# A nanobody against the MD-2-related lipid-recognition protein

The surface this nanobody covers on the MD-2-related lipid-recognition protein of Obtectomera is built mainly from two stretches of strand and loop. One interleaves hydrophobic side chains with acidic ones, and the other carries leucines, tyrosines and lysines.

Target sequence: MAALHWLLLAALLGCTLAEEQAIFYNCEEASEAVCSVKEVRINPCNPNKKCIFKKGVNASISFDFEPNFASSKLVTTLYGPFDVEFDEMTNVDACQYTKCPTEPGKSQVLDYTLYIGKKLPQGTYTFKWKLWNPEETSQLCCFKTTIKIRK

Starting nanobody: EVQLLESGGGEVQPGGSLRLSCAASGSTFSRHPMSWYRQAPGKQREWVSTIGVYGDTDYAESVKGRFTISRDNAKNTLYLQMSSLRAEDTAVYYCARLDSLSLTSGEGYLYWGQGTLVTVKP

The two are predicted to dock like this:
Amino acid sequence: MAALHWLLLAALLGCTLAEEQAIFYNCEEASEAVCSVKEVRINPCNPNKKCIFKKGVNASISFDFEPNFASSKLVTTLYGPFDVEFDEMTNVDACQYTKCPTEPGKSQVLDYTLYIGKKLPQGTYTFKWKLWNPEETSQLCCFKTTIKIRK
Amino acid sequence: EVQLLESGGGEVQPGGSLRLSCAASGSTFSRHPMSWYRQAPGKQREWVSTIGVYGDTDYAESVKGRFTISRDNAKNTLYLQMSSLRAEDTAVYYCARLDSLSLTSGEGYLYWGQGTLVTVKP
């Protein structure tokens, strides 16, 4: 009785807490030889369907990357349509959200929470995530995702 | 400081064509998305078209197939080729440079030109 009850609670918690794998694309300006993005996870997201965000809520993103460079400094910028920068995510110190220093050939995770403002226009957005060594900008990790913003 | 100066506006008959230009000053034209907006008398300013840093384009539904946005980074100039003009295209047309966008407010930080008037006679 107690063991079965505990297992049911754990299963529910695991299902409700797990981020969903998101479809992502490599950036043209990035090289997998320099940094390989392995997996992108987004909450909320529906596997095999679009990731859809409601305005006025937090969304979380987590991604696995394998840098082929060592750096004690990392910065990140989020780009929207037409490669416009988002103010809240321009040249942000990424070491607050992932391990620094990086170690060449060792995979690591970046975790971040985005607030989607109530006034952000609804529509489909291609978001581009860049993560790089500010002292050697060719040391770059980059991926793109497509997110739908709804009411 | 960025200065944007539109030209090429004027009077035109329905079905006619015009080409608007926007000359940009400053050092960073090629690094920013550029847009056209318009404002008809008594109406809110509305988005017309955007061209990205790498030349990708998008258009308001009302102008798709009739207007073409382009840029010449060597001349720091943005263009809008307008064809098949209609009376409802009468407006002041504004050039804008989009420097950034806010996730929180959804607003863009834009630099605006002074505008050029396009009049399509009834």

All structures and binding outcomes here are computer predictions, not measurements. Numbering runs sequentially along each chain and follows no antibody scheme.

At the start, the binder's CDR1 and CDR2 loops gather around target Phe82, while CDR3 runs along the target from Val84 to Glu88. Each design is compared with the baseline, the best design up to that point.

## D56T

Binder Asp56, in CDR2, rests against target Phe82. Changing it to threonine is predicted neither to help nor to hurt binding. Threonine meets the same ring, which suggests that this contact needs no negative charge. The baseline keeps Asp56.

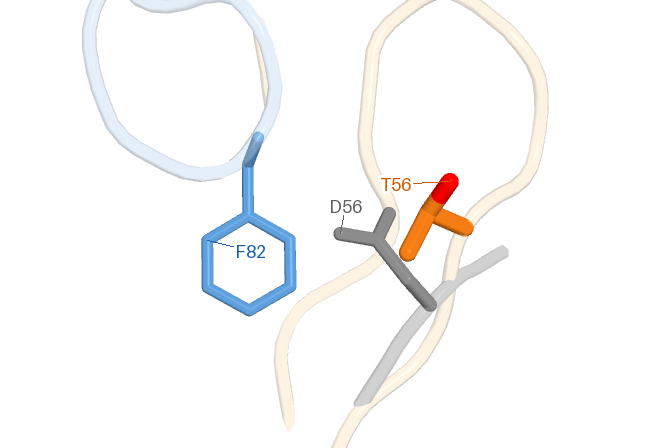
D56T beside target Phe82, with the old side chain gray, the new one orange and the target blue. Dashes in these pictures mark polar contacts in a single prediction; the discussion ignores those that don't recur across predictions.

## S102A

Binder Ser102, in CDR3, hydrogen-bonds to target Glu88. Carrying S102A, the binder is expected to attach far less firmly. No reliable bound arrangement emerges, so it is unclear whether the hydroxyl matters for that bond or for the shape of the loop. Serine stays.

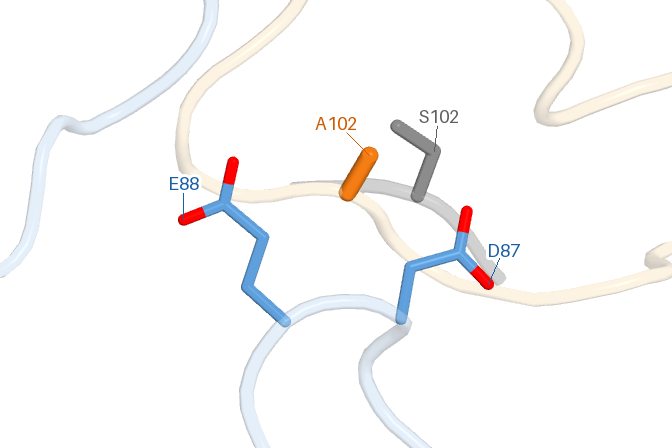
S102A with target Asp87 and Glu88.

## S105T

Binder Ser105, also in CDR3, only grazes target Lys119. The S105T variant is predicted to perform better than the baseline, and replaces it. Threonine lightly brushes target Lys119 and Leu120, too small a difference to explain the gain. Its branched side chain may steady the loop.

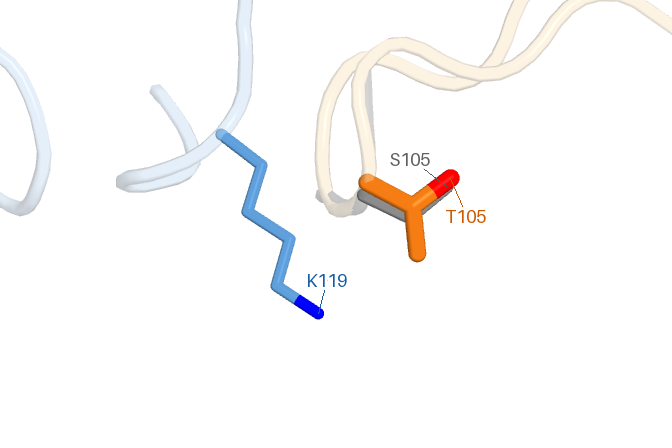
S105T beside target Lys119.

## L98I, T104V and Y109F

In CDR3, binder Leu98 lies against target Val84, binder Thr104 hydrogen-bonds to target Glu88, and binder Tyr109 leans on target Asp87. Under L98I, T104V and Y109F together, predicted affinity moves downward.

Isoleucine and phenylalanine keep the old partners, while valine touches target Glu88 without hydrogen bonding. Losing those bonds may contribute, but no single change can be blamed. The baseline stands.

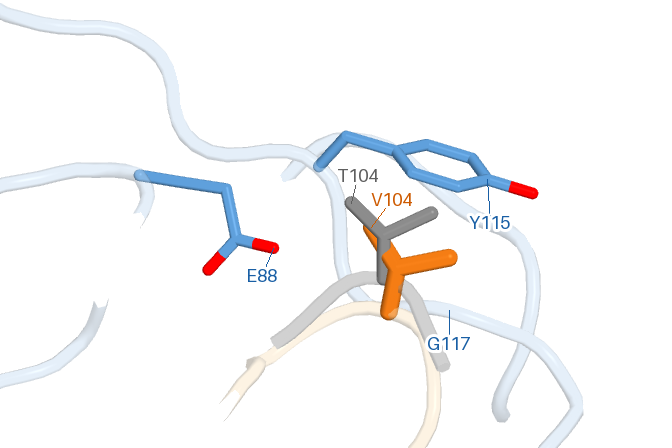
T104V with target Glu88, Tyr115 and Gly117.

## D56R, S100P and L101R

Binder Asp56 contacts target Phe82, and binder Ser100 hydrogen-bonds to target Asp87. Binder Leu101 sits on the target's Val84 and Phe86 while pairing its backbone with the target's Glu85 and Asp87. Together, D56R, S100P and L101R greatly hurt predicted binding.

The binder cannot be placed with confidence. Proline removes a backbone hydrogen-bond donor and arginine brings charge to a hydrophobic patch, so either might disrupt CDR3, although their effects are not separated. None of the changes is kept.

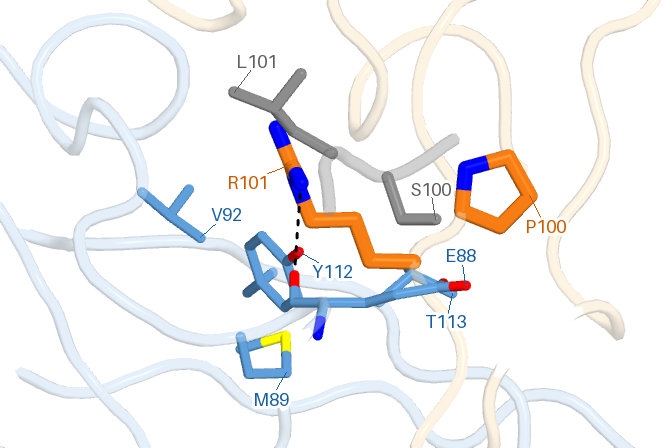
L101R and S100P, with the old binder laid onto the new pose, near target Glu88, Met89, Val92, Tyr112 and Thr113.

## D56A

Binder Asp56, next to target Phe82, now becomes alanine. With this change, the binder is expected to attach less firmly. Alanine still reaches the ring, so the contacts give no clear explanation. A lone methyl group may cover it less well, or suit the surrounding water less well. Asp56 remains.

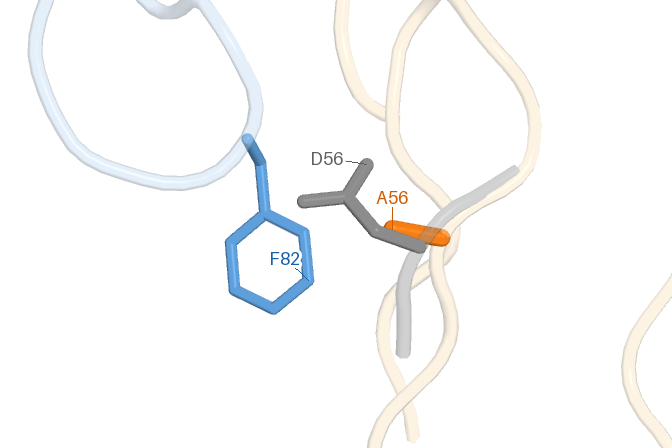
D56A beside target Phe82.

## P33A, L101Y and T104V

Binder Pro33, in CDR1, rests on target Phe82 and Val84. Binder Leu101 covers target Val84 and Phe86, and binder Thr104 hydrogen-bonds to target Glu88. The variant with P33A, L101Y and T104V is predicted to outperform the baseline, and all three changes carry forward.

Binder Tyr101 keeps leucine's contacts and backbone pairing, extends to target Gly80 and Pro81, and hydrogen-bonds to that proline's backbone. The binder's Ala33 and Val104 make only faint contact. Tyrosine, a broad ring with a polar tip, is a plausible source of the gain, but this design does not isolate it.

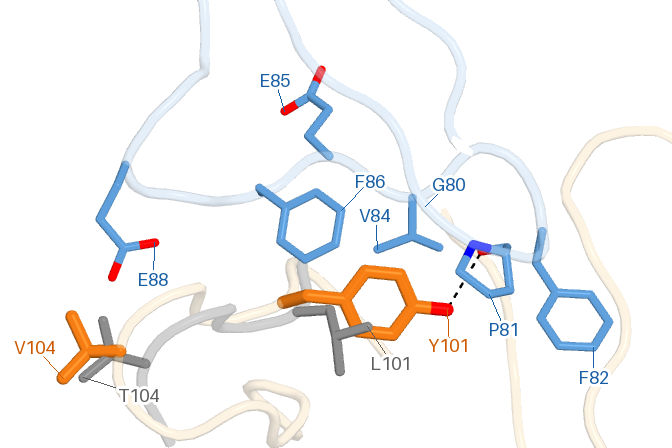
L101Y and T104V with target Gly80, Pro81, Phe82, Val84, Glu85, Phe86 and Glu88.

## T50R

Binder Thr50, in CDR2, lies against target Phe82. Under T50R, computed affinity falls sharply. There is no trustworthy complex to inspect, but a long, charged side chain probably fits poorly where compact threonine meets the ring. Threonine is retained.

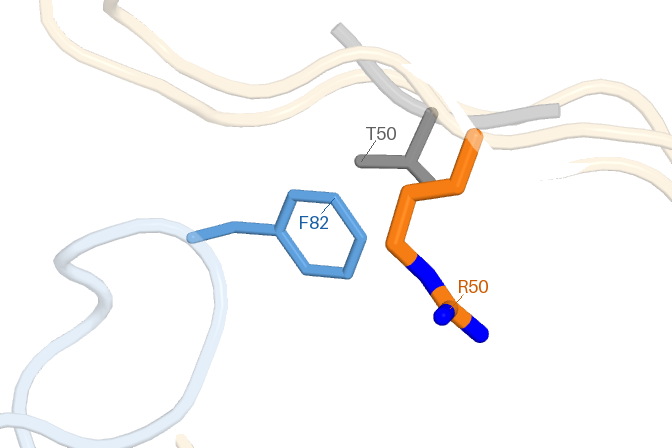
T50R beside target Phe82.

## H32Y, D56A and Y101L

Binder His32, in CDR1, has no lasting contact with the target. Binder Asp56 touches target Phe82, and binder Tyr101 spans target Gly80, Pro81, Val84 and Phe86. Combining H32Y, D56A and Y101L hurts predicted binding.

The new tyrosine finds no steady partner, alanine only skims target Phe82, and leucine gives up target Gly80 and Pro81. Because D56A is unfavorable alone on an earlier baseline, the loss cannot be assigned simply to Y101L. The baseline is unchanged.

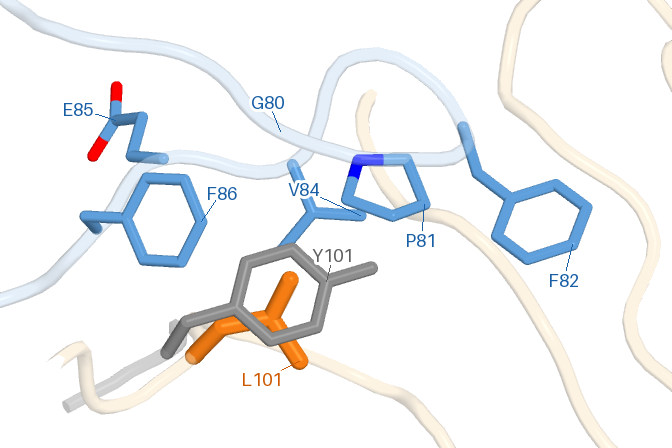
Y101L with target Gly80, Pro81, Phe82, Val84, Glu85 and Phe86.

## V104S

Binder Val104 sits loosely beside target Glu88, Tyr115, Gly117 and Lys118. Carrying V104S, the binder is expected to attach more firmly, and this design becomes the baseline.

Serine itself merely brushes target Tyr115, and the new contacts appear elsewhere. Binder Thr105 pairs its backbone with target Lys118, binder Tyr101 reaches target Leu120, and binder Asp58 hydrogen-bonds to target Tyr125. A small polar residue may let CDR3 settle closer to the target's lysine-bearing loop. The bond from binder Ser102 to target Glu88 disappears, so it seems dispensable in this setting.

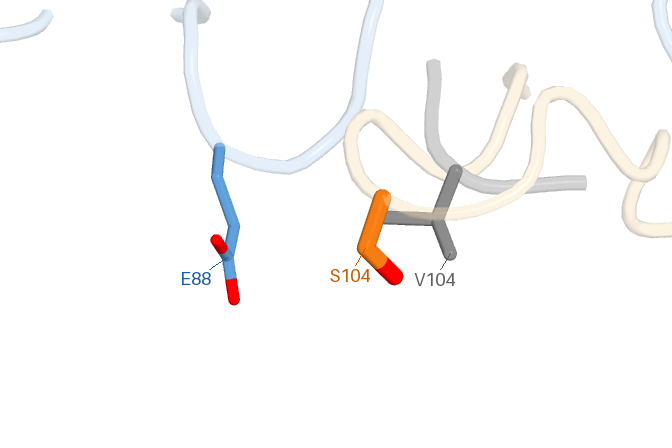
V104S beside target Glu88.

## D56R

Binder Asp56, still against target Phe82, changes to arginine, reversing its charge. The variant is predicted to perform on par with the baseline.

Arginine keeps the ring contact, adds target Tyr125 and hydrogen-bonds to the backbone of target Thr124. Among other shifts, binder Gly106 loses its backbone bond to target Leu120, so gains and losses may cancel. The change is not adopted.

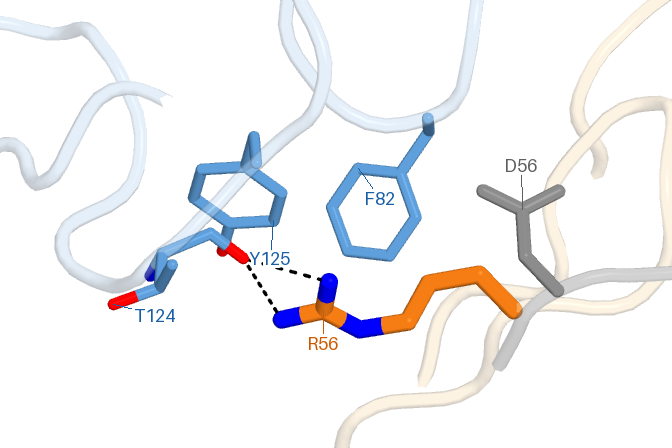
D56R with target Phe82, Thr124 and Tyr125.

## L98M, D99L and Y109R

In CDR3, binder Leu98 rests on target Val84, binder Asp99 grazes target Val84 and Glu85, and binder Tyr109 lies against target Asp87. Under L98M, D99L and Y109R, modelled affinity drops steeply.

Arginine forms a salt bridge with target Asp87, but methionine and the new leucine scarcely reach target Val84. CDR2 also loses contacts with target Asp83 and Tyr125. A surface salt bridge competes with water and may not repay a looser fit, though the individual effects are unresolved. All three changes are dropped.

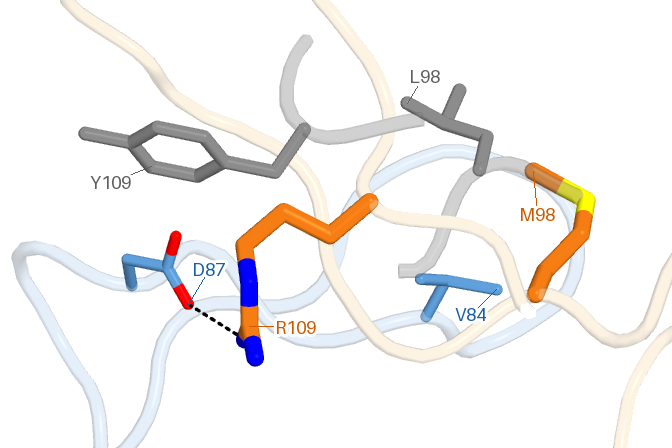
Y109R and L98M with target Val84 and Asp87.

## D58L, S102Y and G106D

Binder Asp58, in CDR2, contacts target Phe82 and hydrogen-bonds to target Tyr125. Binder Ser102 lightly touches target Phe86 and Asp87, and binder Gly106 pairs its backbone with target Leu120. The combination of D58L, S102Y and G106D severely hurts predicted binding.

No dependable complex results. Leucine cannot make aspartate's hydrogen bond, tyrosine may crowd the loop, and aspartate lacks glycine's backbone freedom, so any of them could contribute. The baseline holds.

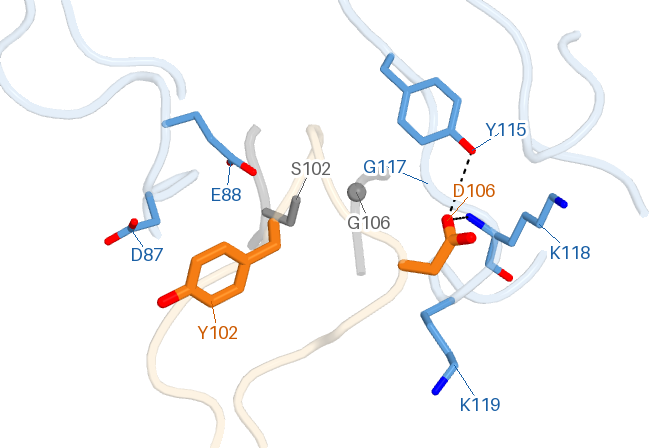
G106D and S102Y, with the old binder laid onto the new pose, near target Asp87, Glu88, Tyr115, Gly117, Lys118 and Lys119.

## H32Y, Y101L and T105S

Binder His32 has no steady partner, while binder Tyr101 touches target Gly80, Pro81, Val84, Phe86 and Leu120. Binder Thr105 pairs its backbone with target Lys118 and Lys119. Carrying H32Y, Y101L and T105S, the binder is expected to attach far less firmly.

Binder Tyr32 again stays unengaged. Leucine loses target Gly80, Pro81 and Leu120, and serine loses the backbone bonds to the lysines. This suggests that the binder's Tyr101 and Thr105 help secure that target loop, without showing each one's share. The changes are discarded.

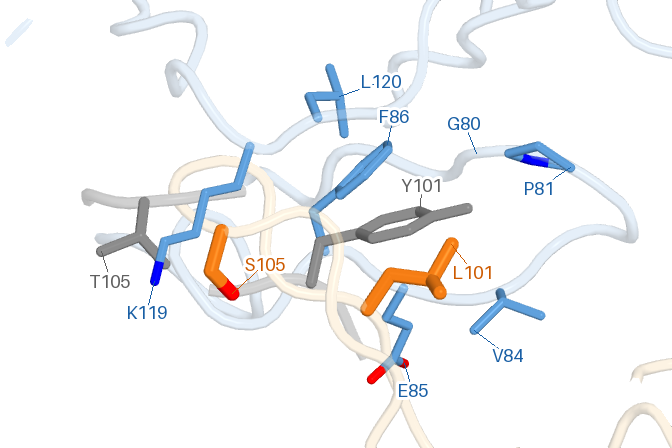
Y101L and T105S with target Gly80, Pro81, Val84, Glu85, Phe86, Lys119 and Leu120.

## D56E

Binder Asp56, the neighbor of target Phe82, is lengthened to glutamate. Against the target, the D56E variant is predicted to perform about as well as the baseline. The ring contact persists, consistent with a position that accepts polar side chains of several lengths. Aspartate stays.

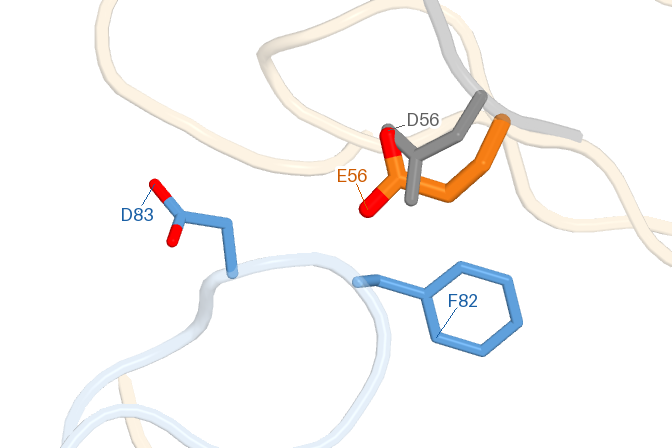
D56E with target Phe82 and Asp83.

## T50D

Binder Thr50, which abuts target Phe82, becomes aspartate. Under this change, predicted affinity moves far downward, and the binder's placement becomes uncertain. Since arginine also fares badly here, the likely difficulty is burying a charge of either sign against the ring. Thr50 is kept.

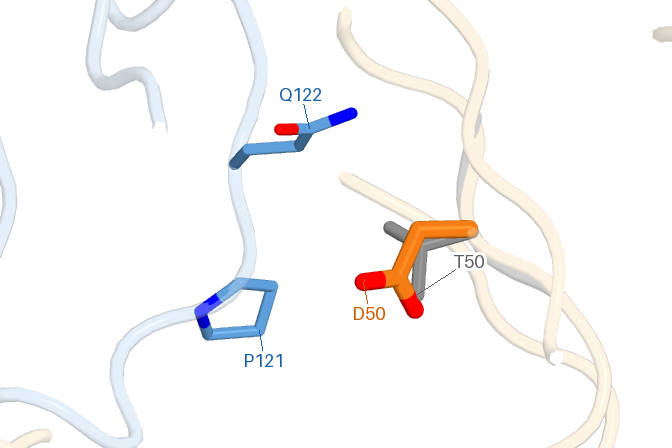
T50D, with the old binder laid onto the new pose, near target Pro121 and Gln122.

## S104F

Binder Ser104 makes only glancing contact with target Tyr115. Changing it to phenylalanine hurts predicted binding.

The ring settles against target Glu88, but the contacts that accompany V104S, with target Lys118, Leu120 and Tyr125, are lost. Serine thus outperforms both valine and phenylalanine, perhaps because hydrophobic bulk here shifts the surrounding interface. Serine remains.

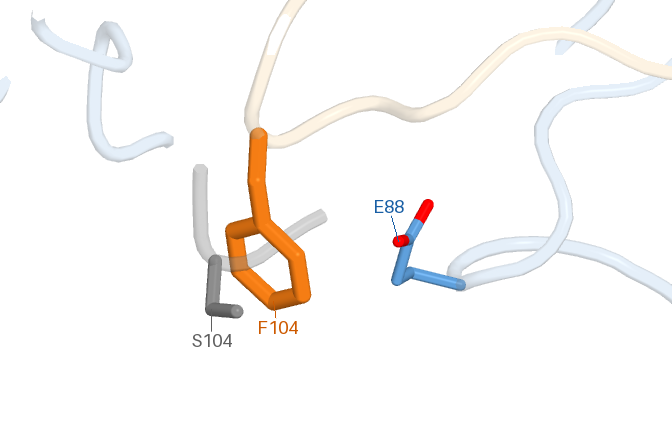
S104F beside target Glu88.

## P33A, L101Y, T104S and S105T together

The best design overall is the one that V104S produces. It differs from the start by P33A, L101Y, T104S and S105T, has a confidently modelled interface, and is predicted to bind far better than the starting nanobody.

Final sequence: EVQLLESGGGEVQPGGSLRLSCAASGSTFSRHAMSWYRQAPGKQREWVSTIGVYGDTDYAESVKGRFTISRDNAKNTLYLQMSSLRAEDTAVYYCARLDSYSLSTGEGYLYWGQGTLVTVKP

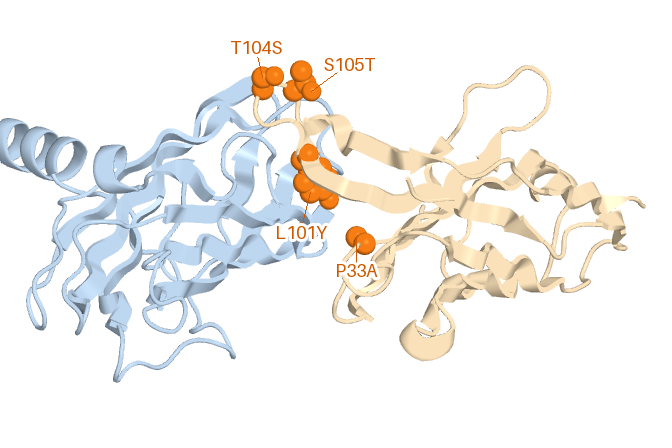
The whole final complex, with the target pale blue, the binder pale orange and the side chains that differ from the start as orange spheres.

## What this target wants from a binder

The predictions favor a CDR3 that pairs its backbone with both stretches of the target. Binder Tyr101 bonds in this way to target Glu85 and Asp87, while its side chain covers the hydrophobic patch and reaches the backbone of target Pro81. The binder's Thr105 and Gly106 pair with the target from Lys118 to Leu120, and binder Glu107 adds a salt bridge to target Lys119. Single changes support threonine at binder position 105 and a small, polar serine at 104. The evidence for Tyr101 comes only from combined changes, and Ala33 has no demonstrated benefit of its own.

Around target Phe82, the predictions favor compact, uncharged threonine at binder position 50. Binder position 56 accepts acidic, basic or neutral polar residues, but does less well with alanine. The binder's Ser102 is best retained, as are its Asp58, Leu98 and Tyr109, on the weaker evidence of grouped changes.

The predictions argue against charge at binder position 50, hydrophobic bulk at 104, and any new local contact that comes at the cost of the wider fit.